Design review of a minibinder against a PEBP family protein

Target, a PEBP family protein: MTRLNSLSPWLAAVALVLCAQGAVQAEERFTLSIPGVSDDRLFTAAAASDANTCGGKNISPALSWNAGPPGTLSYAIVMLDPDGQRGQGVDHWIHYGIKASTRQIPAGAGTKSSLEGMSGINSKNTHGYIGPCPPVGDSAHHYLIQLFALDLPPEALPADLTRAQLMEKIKGHVLRNSSVVRRYHR

Starting binder: MTDEEIEKKVKEVAKEFLESPLLVLMKIGNVTFLLVQNSDGKISVIAILRTEDGKPIKEKKYPID

Backbone model:
């Protein structure tokens, strides 16, 4: 009776710590999401381009994500339409230098130039977000949004990068990526 | 490519996507493969069949985990 009781406090504490460490270490995949929207949903018309007949308001989507893996110093966002220009692709949004502590950005942040870090150069040769405007009558285009967790500090990259230039400069620095797709048609 | 050929290719493409932290899009013949992550954290490949001039014809989503 007495020998069993003399071991309990330390064995219980060790077992509790090991169990808690195992539960805390459950793996979570690095995941980008658009808050409040299910997978494979259409972009809202608000997110579509506000140019001419496109019919949108050019409001960039809200984004959220969980922490990148250890060693993450910054994030980058790339949005492209691989269906655009008859499959050649159109770059809609390039942004980088988002600090490692950031887990979300609000709707419209890519449009207003209010987002931390740097805006790259999209296929219209401007900064920031340009929304969908696929040709009327096409099957829905796919808008791929990628988030990269990088081992580069937020200020490591120069201003005014295109998507191709960004991808070349982050080569060897990507710890994780996550991508989502949204569809849009007119 | 036939639907069966695309399905076999998805397995090869999925392996390459999971092994490369930069790779989320591959074009093989008239098919574009996209790596996407669902809100539940699971990963899928979308295969988009195109005409020779690049117009999307049809697509299918393949769970890979």
């Amino acid at each position: 009776m007495t020998r069993l009781n003399s071991l309990s406090p330390w064995l219980a504490a060790v077992a509790l710590v090991l169990c808690a460490q195992g539960a805390v270490q459950a793996e979570e995949r690095f995941t980008l999401s658009i808050p409040g929207v299910s997978d494979d949903r259409l972009f809202t018309a608000a997110a579509a381009s506000d140019a001419n007949t496109c019919g949108g308001k050019n409001i960039s989507p809200a984004l959220s994500w969980n922490a990148g893996p250890p060693g993450t110093l910054s994030y980058a966002i790339v949005m492209l339409d691989p269906d655009g220009q008859r499959g050649q692709g159109v770059d809609h949004w390039i942004h980088y230098g988002i600090k490692a502590s950031t887990r979300q950005i609000p709707a419209g942040a890519g449009t207003k130039s209010s987002l931390e870090g740097m805006s790259g150069i999209n296929s219209k040769n401007t900064h920031g977000y340009i929304g969908p405007c696929p040709p009327v009558g096409d099957s829905a285009h796919h808008y791929l949004i990628q988030l990269f967790a990088l081992d580069l500090p937020p200020e490591a990259l120069p201003a005014d990068l295109t998507r191709a230039q960004l991808m070349e400069k982050i080569k060897g620095h990507v710890l994780r990526n996550s991508s989502v797709v949204r569809r849009y048609h007119r | 490519m036939t639907d069966e050929e695309i399905e076999k290719k998805v397995k090869e493409v999925a392996k390459e996507f999971l092994e490369s932290p930069l790779l989320v899009l591959m074009k093989i013949g008239n098919v574009t493969f996209l790596l996407v992550q669902n809100s539940d954290g699971k990963i899928s490949v979308i295969a988009i069949l195109r005409t020779e001039d690049g117009k999307p014809i049809k697509e299918k989503k393949y769970p890979i985990d």

Nothing here is measured: every structure and every effect on binding is a model's prediction.

1. The first candidate puts aspartate in place of binder Glu59 and glutamate in place of Lys61. Glu59 contacts target His142 and Arg183, and Lys61 forms a salt bridge with target Asp40. With both changes we can expect tighter binding, and this becomes the current lead. Asp59 keeps the same partners, Glu61 has no steady one, and binder Pro56 and Ile57 gain contacts with target Ser139. The shorter acid may draw that stretch closer, though this pair alone cannot assign credit.

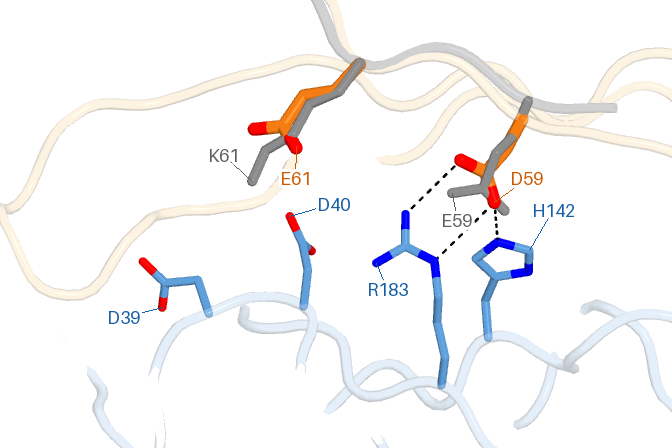
Binder Asp59 and Glu61 with target Asp40, His142 and Arg183, showing old side chains in gray, new ones in orange and target residues in blue. Each close-up shows one of several predicted models, with close polar atoms joined by dashes; the text counts only contacts that most of the models share.

2. Lysine goes in place of both binder Leu25, which rests against target Pro82, and Asp65, which pairs with target Arg29. The resulting binder is predicted to be far looser than the current lead. Lys25 only grazes target Pro82 and Gln88, and Lys65 finds no stable partner. Losing either the nonpolar contact or the salt bridge could be responsible.

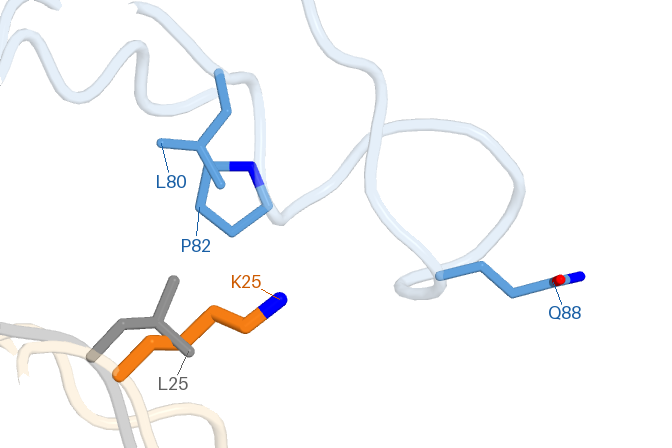
Lysine in place of binder Leu25, with target Leu80, Pro82 and Gln88.

3. Glutamate returns in place of binder Asp59, which hydrogen-bonds to target His142 and pairs with Arg183. The prediction is a worse binder, so Asp59 stays. Glu59 keeps both partners, but binder Pro56 and Ile57 lose their added contacts with target Ser139. This isolates the benefit of aspartate, probably a matter of length, since the charge is identical.

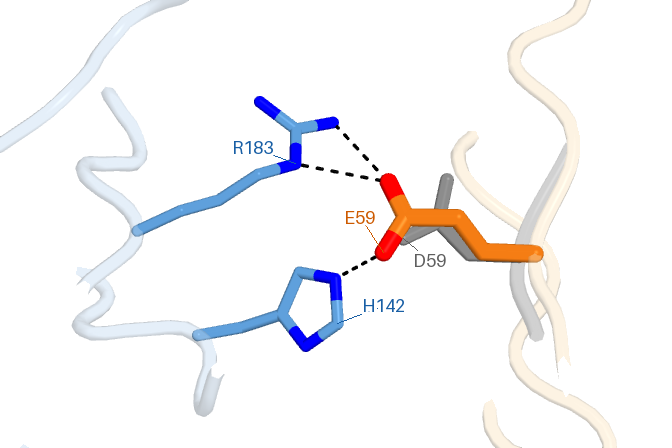
Glutamate in place of binder Asp59, with target His142 and Arg183.

4. This candidate has isoleucine in place of binder Thr32, which brushes target Pro82, and methionine in place of Glu61, which has no steady contact. When both are applied, binding is expected to weaken. Ile32 now lies against target Pro82, Met61 stays unengaged, and binder Arg50 loses its hold on target Pro82 and Asp83. The larger side chain at 32 may disturb the local fit, but neither change is tested alone.

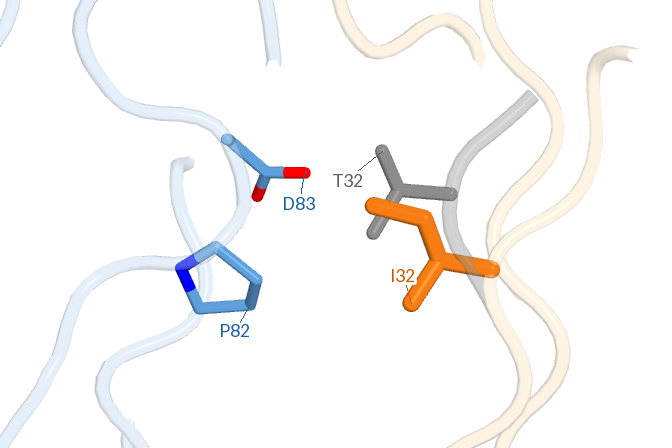
Isoleucine in place of binder Thr32, with target Pro82 and Asp83.

5. Aspartate goes in place of binder Lys42, a third-strand residue that scarcely reaches target Arg29. In the model this leaves an equally good binder, and the current lead stands. Asp42 makes just as little contact, which probably explains why reversing the charge earns nothing.

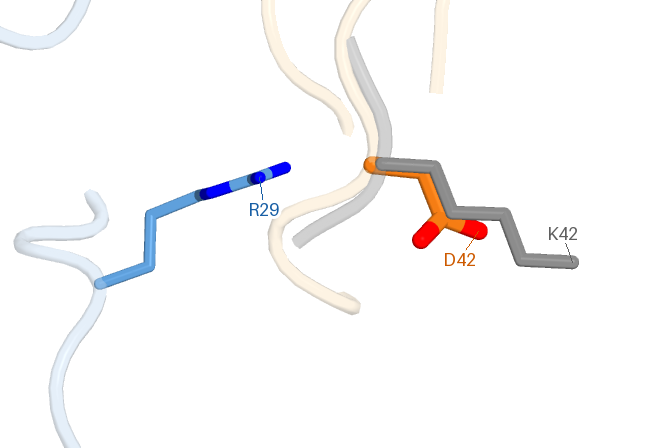
Aspartate in place of binder Lys42, with target Arg29.

6. Arginine goes in place of binder Gln37, a second-strand residue that hydrogen-bonds to target Thr31, Ser178 and the backbones of Phe30 and Ser179. The model estimates that this diminishes binding. Arg37 keeps the bonds to the target backbone, loses those to Thr31 and Ser178, and sits close to target Arg29. Lost polar contacts and repulsion between positive charges are both plausible causes.

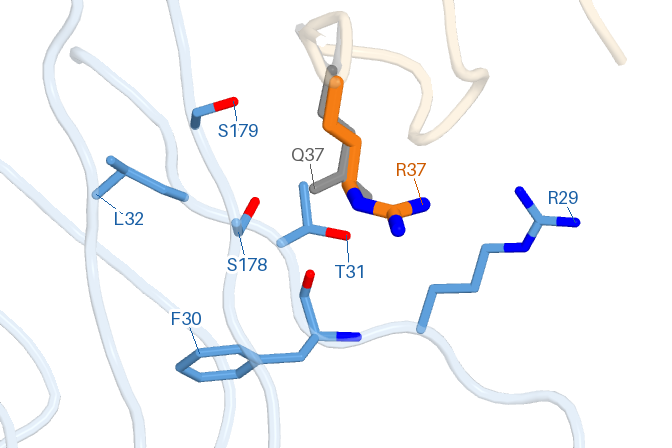
Arginine in place of binder Gln37, with target Arg29, Thr31 and Ser178.

7. Methionine in place of binder Gln37 alters the same polar site, alongside glutamate in place of Ile48, which leans on target His142. If we introduce both, we can expect much looser binding. Met37 touches target Arg29 and Thr31 but makes none of glutamine's hydrogen bonds. Glu48 bonds to target His142 while bringing negative charge near Asp83. Either the missing bonds or the repulsion may dominate.

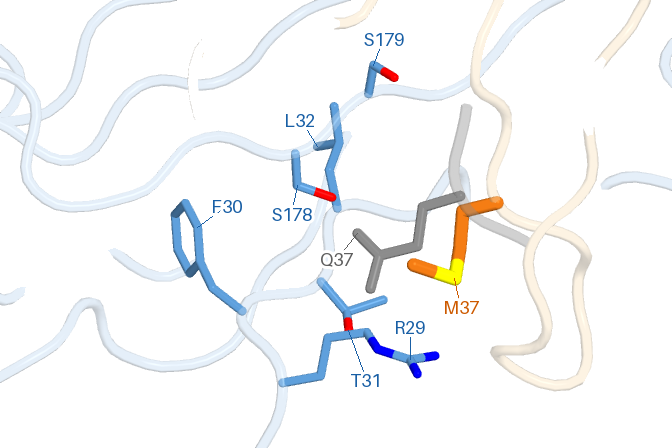
Methionine in place of binder Gln37, with target Arg29, Thr31 and Ser178.

8. Leucine goes in place of binder Ile48, beside target His142, and lysine in place of Arg50, which bonds to the backbone of target Pro82 and pairs with Asp83. The result is a looser predicted binder than the current lead. Both new residues keep those contacts, although binder Pro56 loses its backbone hydrogen bond to target Ser139. The contacts offer no clear explanation.

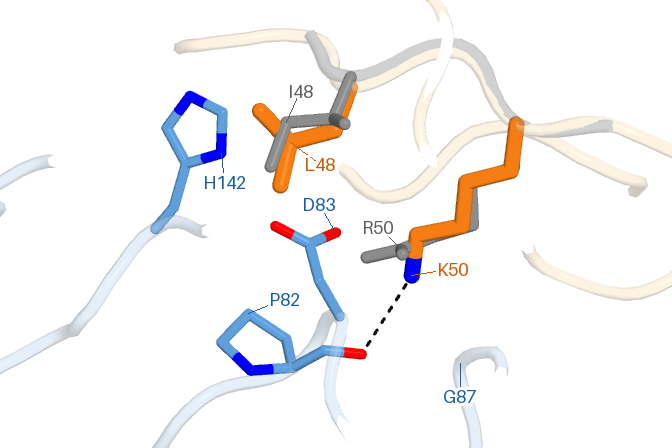
Leucine and lysine in place of binder Ile48 and Arg50, with target Pro82, Asp83 and His142.

9. Two binder loops change, with arginine in place of Leu22 and glutamate in place of Lys55. Leu22 lies against target Ile170, Lys171 and Val174, while Lys55 skims target Asp138. The pair is computed to be about neutral and is not kept. Arg22 adds contact with target Met167 but nears the positive Lys171, Glu55 only grazes target Arg86, and binder Asp53 loses its salt bridge to that arginine. Gains and losses may cancel.

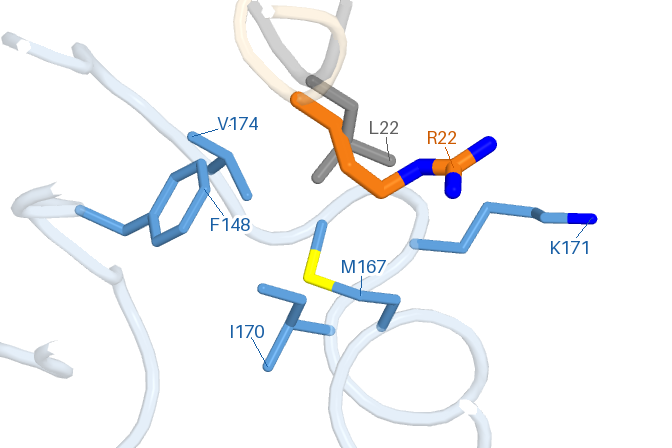
Arginine in place of binder Leu22, with target Met167, Ile170, Lys171 and Val174.

10. Aspartate in place of binder Lys42, at the fringe of target Arg29, is combined with asparagine in place of Ile48, against target His142. When these are applied, the modelled hold on the target weakens. Asn48 still touches His142 and bonds to target Asp83, but binder Arg50 and Pro56 lose their packing against that aspartate. Asp42 has no steady contact and is neutral alone, so asparagine is the likely cause, perhaps because it unsettles its neighbours.

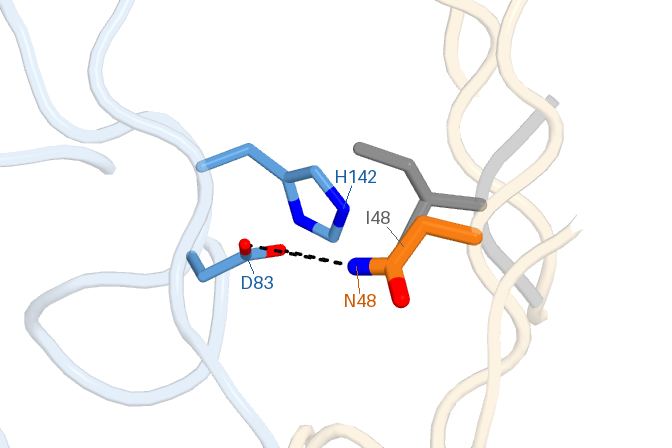
Asparagine in place of binder Ile48, with target Asp83 and His142.

11. Glutamate goes in place of binder Leu22, the loop residue against target Ile170, Lys171 and Val174. This leaves a stronger predicted binder, which becomes the current lead. Glu22 gives up Ile170 but still touches the other two. An acid probably suits the positive charge of target Lys171, although no salt bridge appears.

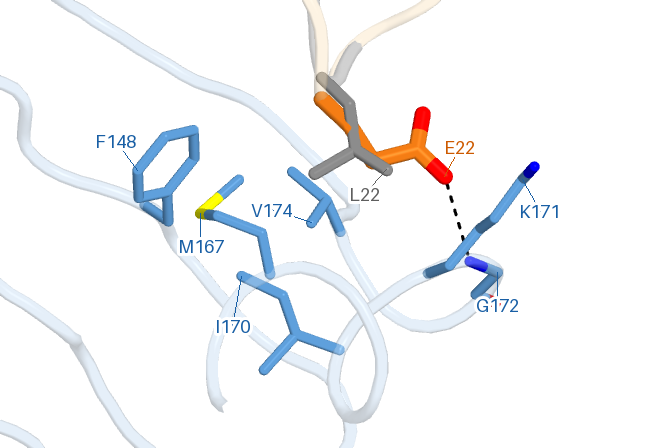
Glutamate in place of binder Leu22, with target Ile170, Lys171 and Val174.

12. Tryptophan goes in place of binder Asn38, which hydrogen-bonds to target Arg41 from the second strand. The model estimates a large loss of binding. Trp38 lies against target Arg41 and Val181 without that bond, and binder Pro56 loses its backbone bond to target Ser139. The bulky ring may shift how the binder sits.

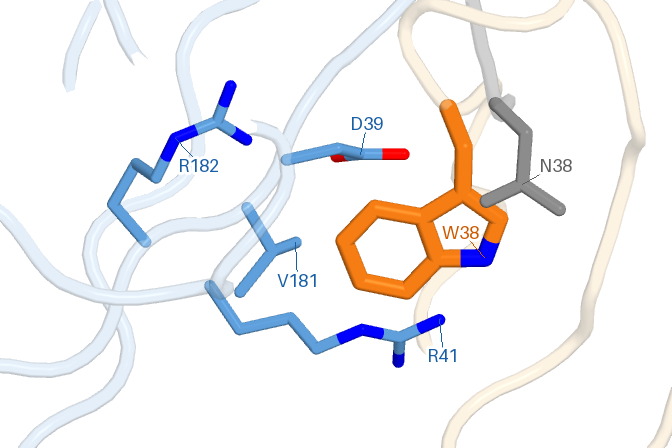
Tryptophan in place of binder Asn38, with target Arg41 and Val181.

13. Leucine goes in place of binder Ile43, which touches target Arg29, and isoleucine in place of Arg50, which engages target Pro82, Asp83 and Gly87. With both introduced we can expect tighter binding, and the candidate becomes the current lead. Leu43 still meets Arg29, and Ile50 has no steady contact. Binder Lys27 and Thr32 now reach target Pro82, and binder Lys55 pairs with target Asp138. Removing the long arginine may let its neighbours settle, but the share of each change is unknown.

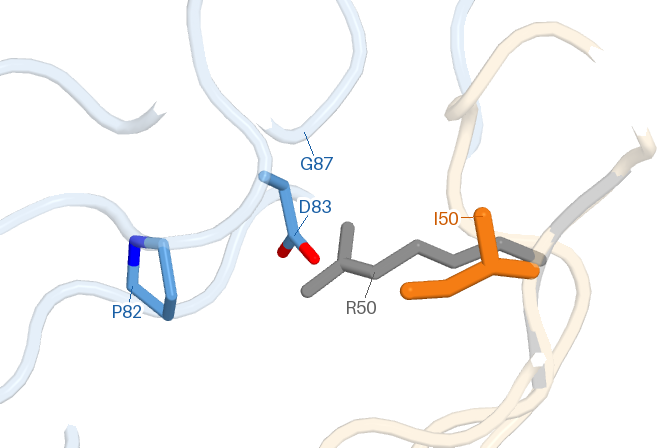
Isoleucine in place of binder Arg50, with target Pro82, Asp83 and Gly87.

14. This candidate has glutamate in place of binder Leu43, against target Arg29, and tyrosine in place of Pro56, a loop residue nestled among target Asp83, Ser139 and His141. It is predicted to bind about as tightly as the current lead, which stays. Glu43 hardly reaches Arg29 and Tyr56 only brushes Ser139. New packing may compensate: binder Leu34 meets target Pro82, and binder Ile50 meets target Asp83 and Arg86.

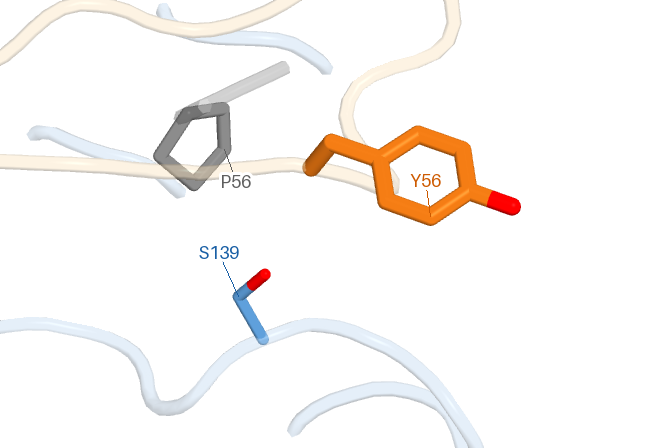
Tyrosine in place of binder Pro56, with target Ser139 and the old binder laid onto the new pose.

15. Asparagine goes in place of binder Gln37, bonded to target Phe30, Thr31, Ser178 and Ser179, and glutamine in place of Glu61, which in the current lead pairs with target Arg41. The prediction is roughly neutral, and neither change is kept. Asn37 bonds to target Ser178 and Ser179, Gln61 has no steady partner, and binder Asn38 loses its bond to target Arg41. An amide that still reaches the serines may be enough at 37.

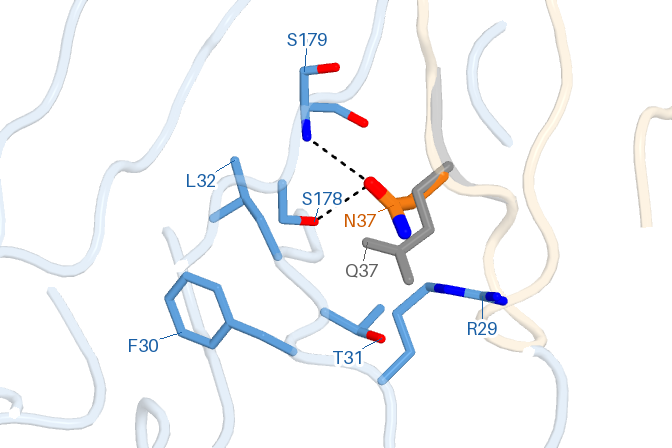
Asparagine in place of binder Gln37, with target Thr31, Ser178 and Ser179.

The best design overall is candidate 13: MTDEEIEKKVKEVAKEFLESPELVLMKIGNVTFLLVQNSDGKLSVIAILITEDGKPIKDKEYPID

It differs from the start by Glu22, Leu43, Ile50, Asp59 and Glu61, and is predicted to bind far better, with a confidently modelled interface.

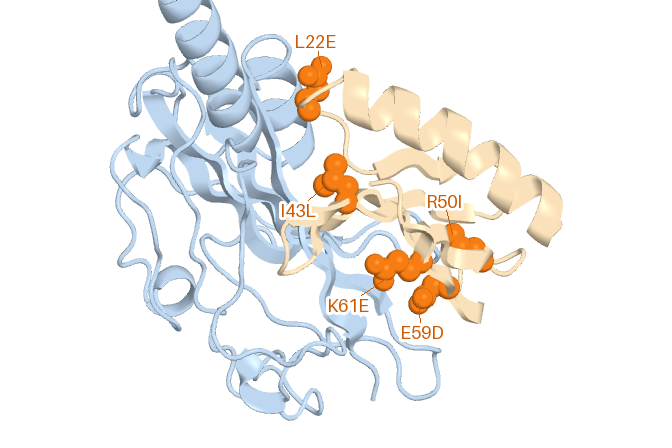
The final complex, with the target in pale blue, the binder in pale orange and side chains that differ from the start as orange spheres.

The predictions favor a binder whose second strand bonds through its backbone to target Ser179, with an amide at binder position 37 reaching target Ser178 and the small, polar Asn38 beside it. They favor nonpolar packing from binder Leu25 onto target Pro82 and from binder Ile48 onto target His142, though both positions are varied only in paired changes. Acids suit two sites: aspartate rather than glutamate at binder 59, facing target His142 and Arg183, and glutamate at binder 22, near target Lys171. Binder Asp65, paired with target Arg29, is also prudent to keep.

Binder position 42 tolerates charge reversal, and the salt bridge from position 50 appears dispensable when Ile50 comes with Leu43. The predictions disfavor arginine at binder 37, a bulky ring at 38, polar side chains at 48, and lysines at 25 and 65 together.